Engineer: The target is chicken TBC1 domain family member 23 (TBC1D23), and the binder is an antibody Fv.

Target sequence: QLPADLRAKVWKIALNVVGKGDSLASWDGCLDLPEQSIIHKDCQELIDRLSVPEDEKSVLLLDIESVITFYCKSRNVKYSSCLGWIHLLRPLVHLRLPRSDLYNCFYAIMNKYIPRDCFLKGRPFHLFRLLLQYHEPELCSFLDTKKMTPDSYALNWLGSLFSYYCSTEVTQAIWDGYLQQA

Starting design: VH: EVQLVQSGAEVKKPGESLKISCKGSGYSFKHYWIAWVRQMPGKGLEWMGMIYPNDEDTHYSPSFQGQVTISADKSITTAYLQWSSLKASDTAMYYCARLDYSEYGYFDYWGQGTLVTVSS VL: DIVMTQTPLSSPVTLGQPASISCRSSQSLVHHEGNTYLSWLQQRPGQPPRLLIYKISNRFSGVPDRFSGSGAGTDFTLKISRVEAEDVGVYYCMQATHHPLTFGGGTKVEIK

This is the structural model for those sequences.
């Protein structure tokens, strides 16, 4: 487990973004996507759950919304709440990164660890449920009771790099180990 | 020692495709941006765009957006500049250069250049 | 786009005499974290560009101390204290604070 004060540095090294600099320099600063109100709402919900001083929340909200907005513009993708990006950003936000570092880490995670379409359309969701049943039968039984299919909960989990159902501290502990692996 | 070695000169006709390369050595390739810079005959320097090979994050100058494709293959430490359909106005010298953002945004090493000539 | 305007366009200089090249940007080059990403490049005849000065005034490794840079905000200067024959070439300022990255139009230094 990493000391909390070193985690930001270690994650930037593990993600190979230390030398990337200010990627937002090319952004026009406009929060003007057609889906911008959805992005704002999801960012506000994340901020509302954070234990930060009220005067820091407005700055942090702008940072998170800016990161999502620029990522969508840069990659030409449409934001949707069900992609789980808010849960992916949550452990990063707790590191108190500058906005450029937050974006660079987010971009690197999306590129390296987040499957796009292949997990939605096939056999991996069935295998995932079998492994979950073997390792966590009580959780698997609970999900079956709620009539959640593997593709519904696996999307939230894999799309958020296991953040969706975990506290920030647990997620950060998982990421401490996972991001350091090749 | 840091080196950027570019592919050789090209003579092409309008409408043909082309992919030129820039191979980096002597440093951790994925930790630095690689930029492409055009110099038309007798003219100054123009930044075309750059790529961060680690995650393939790519930025283009508005003047070149949609005109070229910048890519990289970090497994062979090589960046590429590609045209799908060359024009005579693409005749120029093309340089790759490494951007050192750990020292804040300057091109510290340059390739030798690749002369591209497009004529009918 | 940030326009970088260099003056003079040509600077014929007697060997051993100083040369001064001006670069003006259309907007401040101070990045929001405080640094100014203004560089000077030299392109000798038939060669690729090479870095001389970064972040206004820092000489790159191997660059002689007769080269110096100064300035702030939007106005920058490269000085060569005593021009040598090997200093013939075209000099460019470049900014990396804003995208797109942009270069000045160049200043040709030549021996008269």
């Amino acid at each position: 487990q990493l000391p909390a004060d070193l985690r930001a540095k270690v994650w930037k090294i593990a993600l190979n973004v230390v030398g990337k600099g200010d990627s937002l320099a090319s952004w026009d600063g406009c929060l003007d996507l057609p889906e911008q109100s959805i992005i704002h709402k999801d960012c506000q919900e994340l901020i509302d759950r954070l234990s930060v001083p009220e005067d820091e929340k407005s700055v942090l909200l702008l940072d998170i919304e800016s990161v999502i907005t620029f990522y969508c513009k840069s990659r030409n993708v449409k934001y949707s709440s069900c992609l789980g990006w808010i849960h992916l950003l949550r452990p990063l936000v707790h590191l108190r990164l500058p906005r450029s570092d937050l974006y660079n880490c987010f971009y690197a995670i999306m590129n390296k660890y987040i499957p796009r379409d292949c997990f939605l359309k096939g056999r991996p969701f069935h295998l995932f449920r079998l492994l979950l049943q073997y390792h966590e039968p009580e959780l698997c039984s609970f999900l079956d009771t709620k009539k959640m299919t593997p593709d519904s909960y696996a999307l939230n989990w894999l799309g958020s790099l296991f953040s969706y159902y975990c506290s920030t501290e647990v997620t950060q502990a998982i990421w401490d180990g996972y991001l350091q692996q090749a | 020692e840091v080196q950027l070695v570019q592919s050789g000169a090209e003579v092409k006709k309008p409408g043909e495709s082309l992919k030129i390369s820039c191979k980096g050595s002597g440093y951790s390739f994925k930790h630095y941006w690689i930029a492409w810079v055009r110099q038309m005959p007798g003219k100054g320097l123009e930044w075309m765009g750059m790529i961060y090979p680690n995650d393939e994050d790519t930025h283009y100058s508005p003047s070149f957006q949609g005109q070229v494709t910048i890519s990289a293959d970090k497994s062979i430490t090589t960046a590429y500049l590609q045209w799908s359909s060359l024009k005579a106005s693409d005749t120029a010298m093309y340089y790759c250069a490494r951007l050192d953002y750990s020292e804040y945004g300057y091109f510290d090493y340059w390739g030798q250049g690749t002369l591209v000539t497009v004529s009918s | 786009d940030i326009v970088m305007t260099q003056t003079p366009l040509s600077s014929p200089v007697t060997l051993g005499q100083p040369a001064s090249i001006s670069c003006r940007s259309s907007q401040s080059l101070v990045h929001h974290e405080g640094n100014t990403y203004l560089s000077w490049l030299q392109q000798r005849p038939g060669q690729p560009p090479r870095l001389l000065i970064y972040k206004i005034s820092n000489r790159f490794s191997g660059v002689p101390d007769r080269f110096s840079g100064s300035g702030a905000g939007t106005d920058f200067t490269l000085k060569i204290s005593r021009v040598e024959a090997e200093d013939v070439g075209v000099y460019y300022c470049m900014q990396a604070t804003h995208h797109p990255l942009t270069f000045g139009g160049g200043t040709k230094v030549e021996i008269k």

Where is the site?

Analyst: It centres on the target loop from Asn16 to Asp22, with neighbouring helices. Numbering is sequential along each chain, not by an antibody scheme. All structures and outcomes here are predictions rather than measurements, so real binding may differ.

Engineer: The first round is heavy-chain H59R, in CDR-H2. What does it do to binding?

Analyst: It slightly improves predicted binding and becomes the parent, the best design so far. Histidine rests against target Ser23 and hydrogen-bonds to Ser26. Arginine instead bonds to the Ser23 backbone and reaches target Phe70, so its length probably helps.

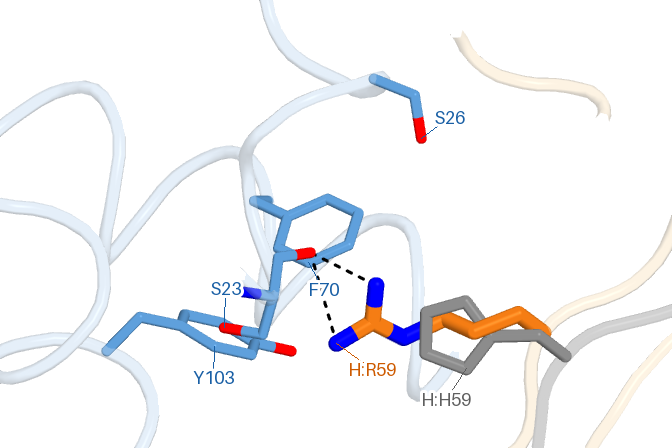
Heavy-chain H59R, with the old side chain gray, the new one orange, and target Ser23, Ser26 and Phe70 blue. The close-ups each come from a single predicted structure, whose polar contacts are dashed; the text counts only contacts that most of the models share.

Engineer: Is heavy-chain D57H, also in CDR-H2, a gain-of-binding variant?

Analyst: No, predicted binding falls sharply. Aspartate forms a salt bridge with target Lys20 and lies against Tyr107. With histidine, the antibody cannot be placed reliably, suggesting that the negative charge matters.

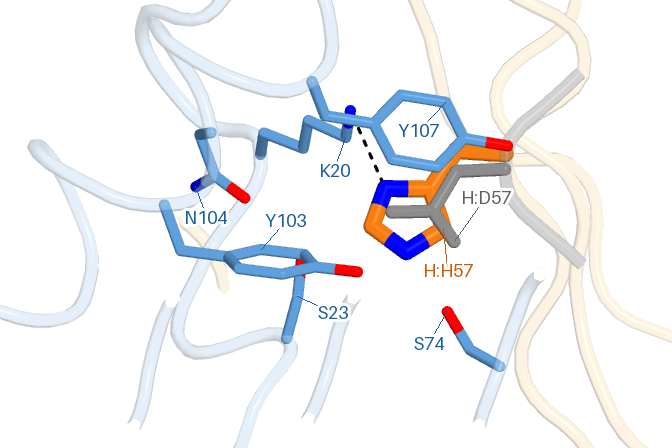
Heavy-chain D57H with target Lys20, Tyr103 and Tyr107.

Engineer: Does heavy-chain R59Y strengthen the hold on the target?

Analyst: No, modelled binding gets far weaker. Arginine engages target Ser23 and Phe70, whereas the tyrosine variant has no dependable docking. A rigid ring may be a poor replacement for a flexible hydrogen-bond donor.

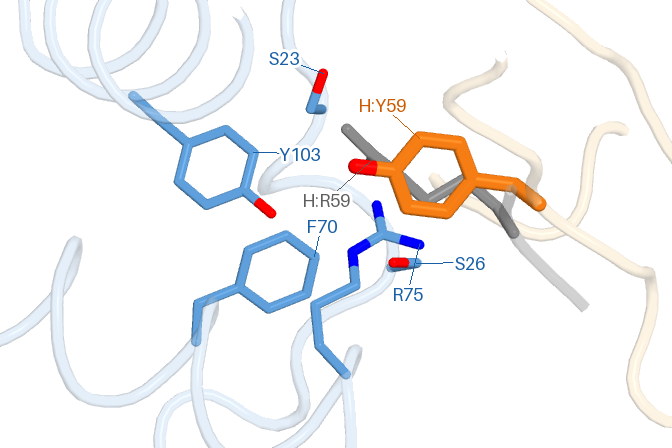
Heavy-chain R59Y with target Ser23, Ser26 and Phe70.

Engineer: What would you expect from heavy-chain Y52H, in CDR-H2?

Analyst: I expect much weaker binding. Tyrosine hydrogen-bonds to the backbone of target Asn16 and covers Gly19 and Lys20. Histidine leaves the binding mode uncertain, perhaps because it is too short to do both jobs.

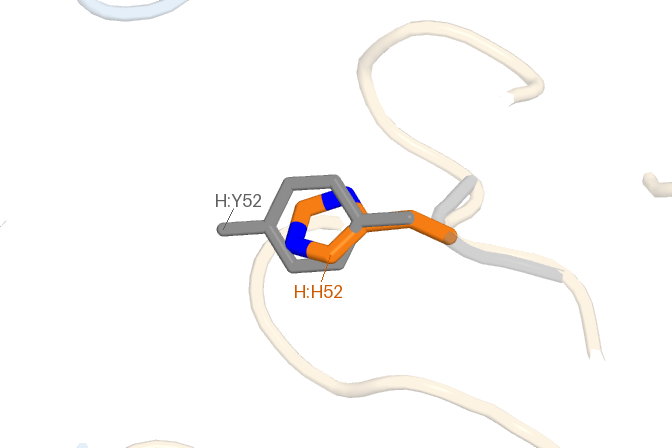
Heavy-chain Y52H, with the old binder laid onto the new pose.

Engineer: Does pairing heavy-chain K30H, in CDR-H1, with D57W help or hurt?

Analyst: It hurts badly in the prediction, leaving no trustworthy pose. Lys30 only grazes target Asn16, while Asp57 pairs with target Lys20. Losing that salt bridge is the likelier cause, though the substitutions are not separated.

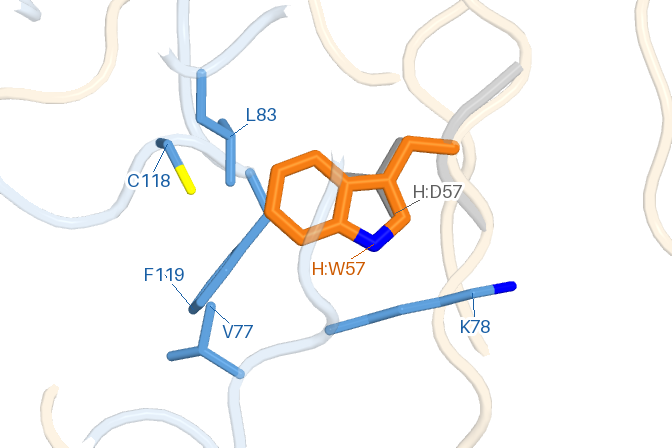
Heavy-chain D57W, with the old binder laid onto the new pose, near target Val77, Lys78 and Phe119.

Engineer: With heavy-chain K30V and Y101H, the latter in CDR-H3, would the antibody hold more firmly?

Analyst: No, the computed hold is about the same, so the parent stays. Valine, like lysine, only brushes target Asn16. Tyr101 sits against target Gly21 and Asp22, while histidine merely skims that loop. Heavy-chain Asn54 gains a hydrogen bond to target Lys112, possibly offsetting the looser packing.

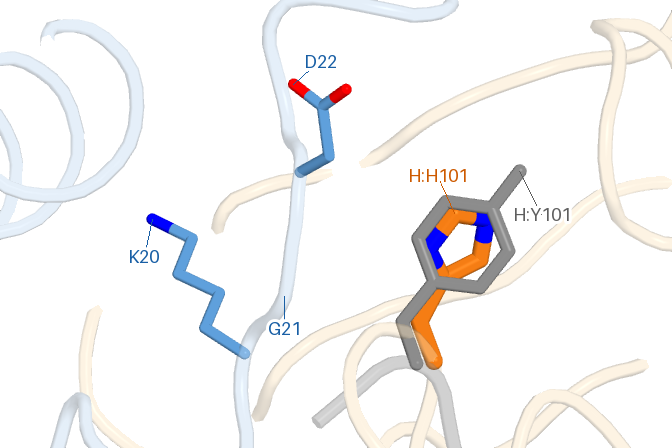
Heavy-chain Y101H with target Lys20, Gly21 and Asp22.

Engineer: Briefly, how do heavy-chain K30T and H31T, both in CDR-H1, affect binding?

Analyst: They improve predicted binding, and both enter the parent. Thr30 hydrogen-bonds to target Asn16, which lysine hardly reaches. Thr31 keeps histidine's packing there but loses its hydrogen bond. Heavy-chain Asn54 also bonds to target Lys112. Short polar side chains may suit this spot, but neither substitution earns the credit alone.

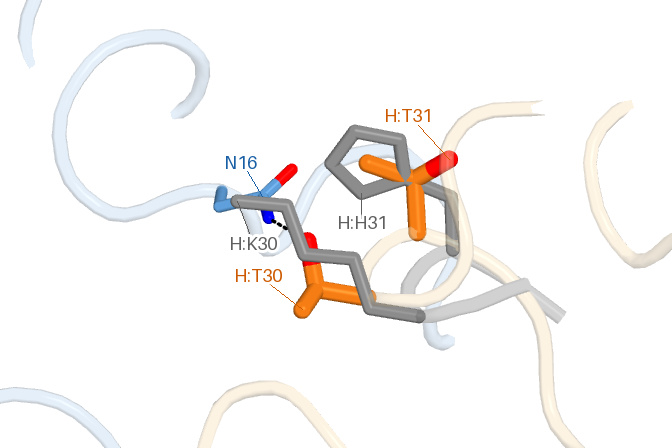
Heavy-chain K30T and H31T with target Asn16.

Engineer: Should light-chain H99V, in CDR-L3, count as a gain?

Analyst: No, it is modelled as neutral and is not kept. Both side chains lie against target Ala25 and Ser26, so this contact seems to need no ring or polar group.

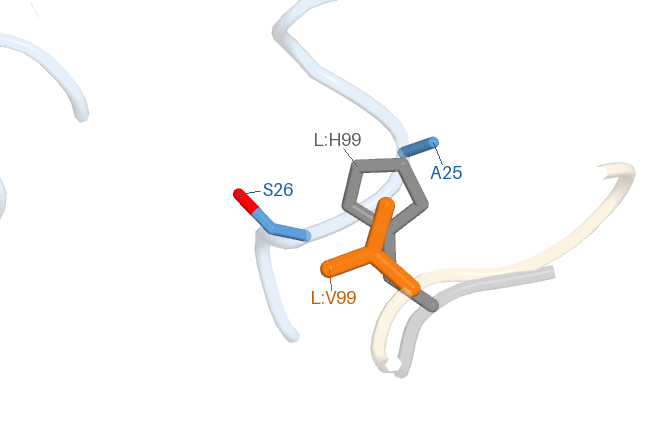
Light-chain H99V with target Ala25 and Ser26.

Engineer: Do heavy-chain N54E and D55W, in CDR-H2, strengthen the grip?

Analyst: No, predicted binding weakens. Asn54 hydrogen-bonds to target Asn16, Lys112 and the Leu15 backbone, whereas glutamate just leans on Asn16. Tryptophan spreads across the target helices and bonds to the Leu15 and Asn16 backbones, but gives up the salt bridge from Asp55 to target Lys20. The added surface apparently cannot repay the lost polar interactions.

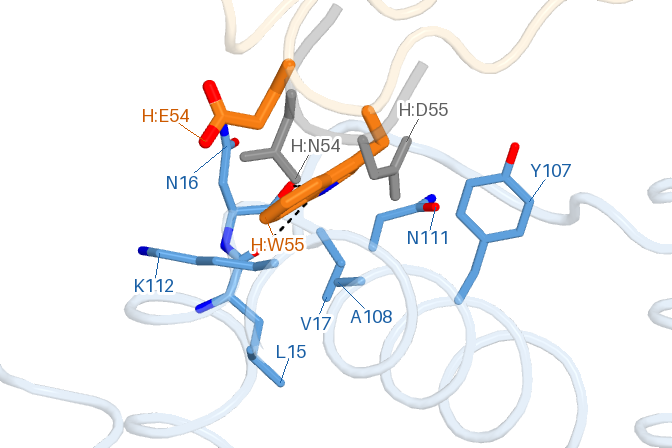
Heavy-chain N54E and D55W with target Leu15, Asn16, Tyr107 and Lys112.

Engineer: What, if anything, should heavy-chain N54S do together with Y104K, in CDR-H3?

Analyst: Probably nothing, going by the prediction, and the parent stands. Serine keeps the hydrogen bonds to target Asn16 and Lys112 but loses the one to Leu15. Lysine gives up tyrosine's contact with target Gly21 and Asp22. A new hydrogen bond from light-chain His32 to target Asp22 may help compensate.

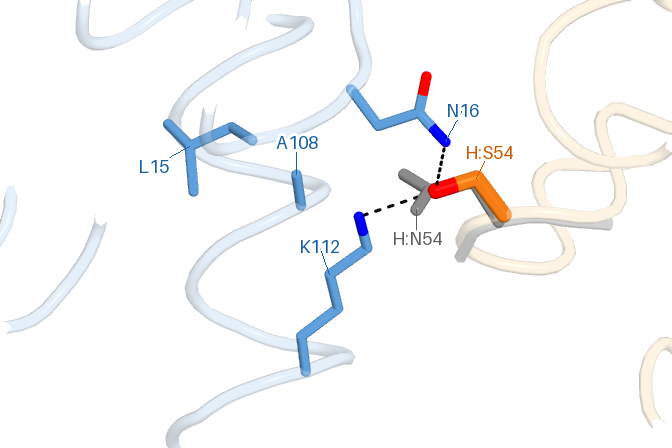
Heavy-chain N54S with target Leu15, Asn16 and Lys112.

Engineer: Say whether heavy-chain N54D with S102G, in CDR-H3, hurts or helps.

Analyst: The pair helps computed binding and is carried forward. Aspartate loses the bond to target Leu15, keeps the one to Asn16 and forms a salt bridge with Lys112. Ser102 has no stable contact, but glycine makes a backbone-to-backbone hydrogen bond with target Gly19, perhaps through its extra flexibility. Either substitution, or both, could be responsible.

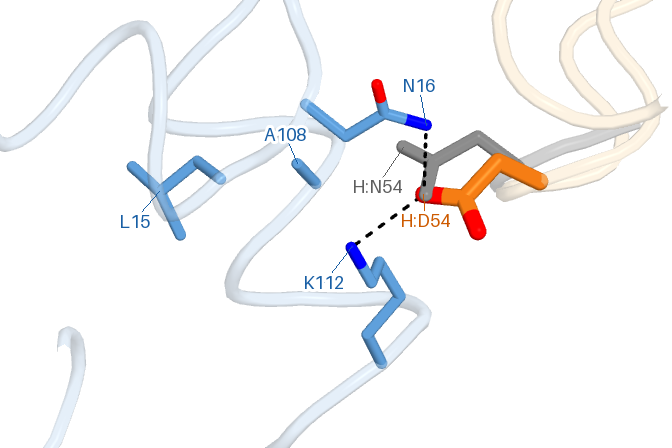
Heavy-chain N54D with target Leu15, Asn16 and Lys112.

Engineer: Would heavy-chain T31H plus R59Y give a firmer hold?

Analyst: No, the modelled hold is less firm. Histidine hydrogen-bonds to target Asn16, which Thr31 now scarcely meets. Tyrosine still touches target Ser23 and Phe70, but lacks the hydrogen bonds that arginine makes in this parent to Ser26 and the Ser23 backbone. That loss plausibly dominates.

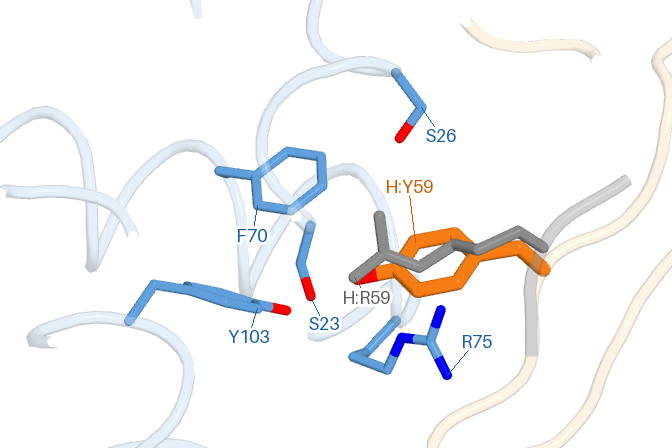
Heavy-chain R59Y with target Ser23, Ser26, Phe70 and Arg75.

Engineer: And the effect of heavy-chain Y52L with D54Y?

Analyst: They severely impair predicted binding, and no reliable pose emerges. Leucine lacks the hydroxyl for bonding to the backbone of target Asn16, and Tyr54 lacks the charge to pair with target Lys112. Both losses may contribute.

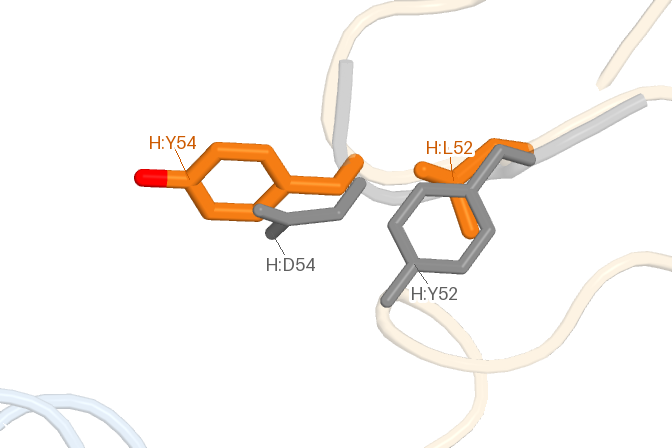
Heavy-chain Y52L and D54Y, with the old binder laid onto the new pose.

Engineer: Is heavy-chain R59Y alone a gain on the current parent?

Analyst: No, it is predicted to lose binding, though less drastically than on the earlier parent. Packing against target Ser23 and Phe70 survives, but the hydrogen bonds to Ser23 and Ser26 go. Packing alone appears insufficient here.

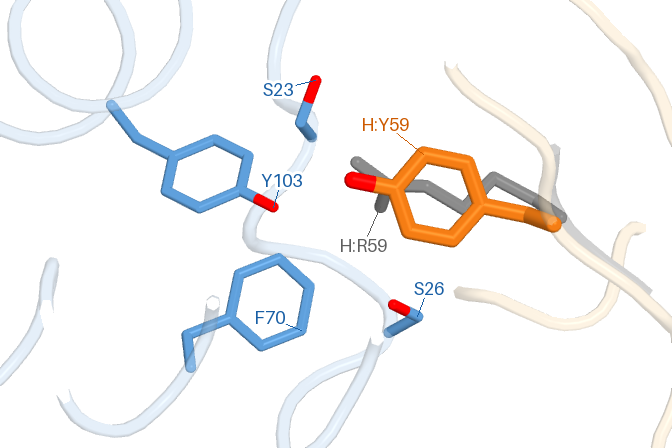
Heavy-chain R59Y with target Ser23, Ser26, Phe70 and Tyr103.

Engineer: Which design is best overall?

Analyst: The one with heavy-chain K30T, H31T, N54D, H59R and S102G. It ranks far above the start, with a confidently predicted interface.

Its sequence: VH: EVQLVQSGAEVKKPGESLKISCKGSGYSFTTYWIAWVRQMPGKGLEWMGMIYPDDEDTRYSPSFQGQVTISADKSITTAYLQWSSLKASDTAMYYCARLDYGEYGYFDYWGQGTLVTVSS VL: DIVMTQTPLSSPVTLGQPASISCRSSQSLVHHEGNTYLSWLQQRPGQPPRLLIYKISNRFSGVPDRFSGSGAGTDFTLKISRVEAEDVGVYYCMQATHHPLTFGGGTKVEIK

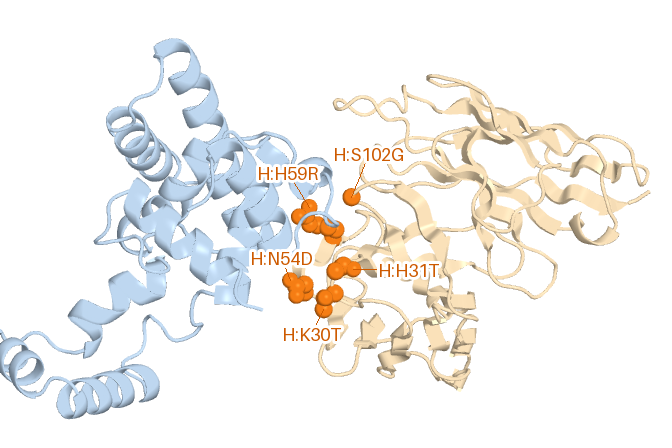
The final complex, with the target pale blue, the binder pale orange and side chains that differ from the start as orange spheres.

Engineer: What does this target want from a binder?

Analyst: The predictions favor an acidic CDR-H2 facing the target's basic residues. Heavy-chain Asp55 and Asp57 pair with target Lys20, heavy-chain Asp54 with target Lys112, and heavy-chain Glu56 with target Arg116.

They also favor hydrogen bonds to the target's backbone. Heavy-chain Trp33 and Tyr52 supply these along with aromatic packing, Gly102 uses its own backbone, and Arg59 offers a long, flexible donor. Heavy-chain Thr30 and Thr31 are favored as a pair beside target Asn16, and light-chain His31 bonds to target Asp22. Light-chain position 99 and heavy-chain positions 101 and 104 seem more tolerant.

On the heavy chain, the predictions argue against replacing Tyr52 with something smaller, putting tyrosine at 59, or trading the CDR-H2 aspartates for aromatic rings, even where a ring covers more surface.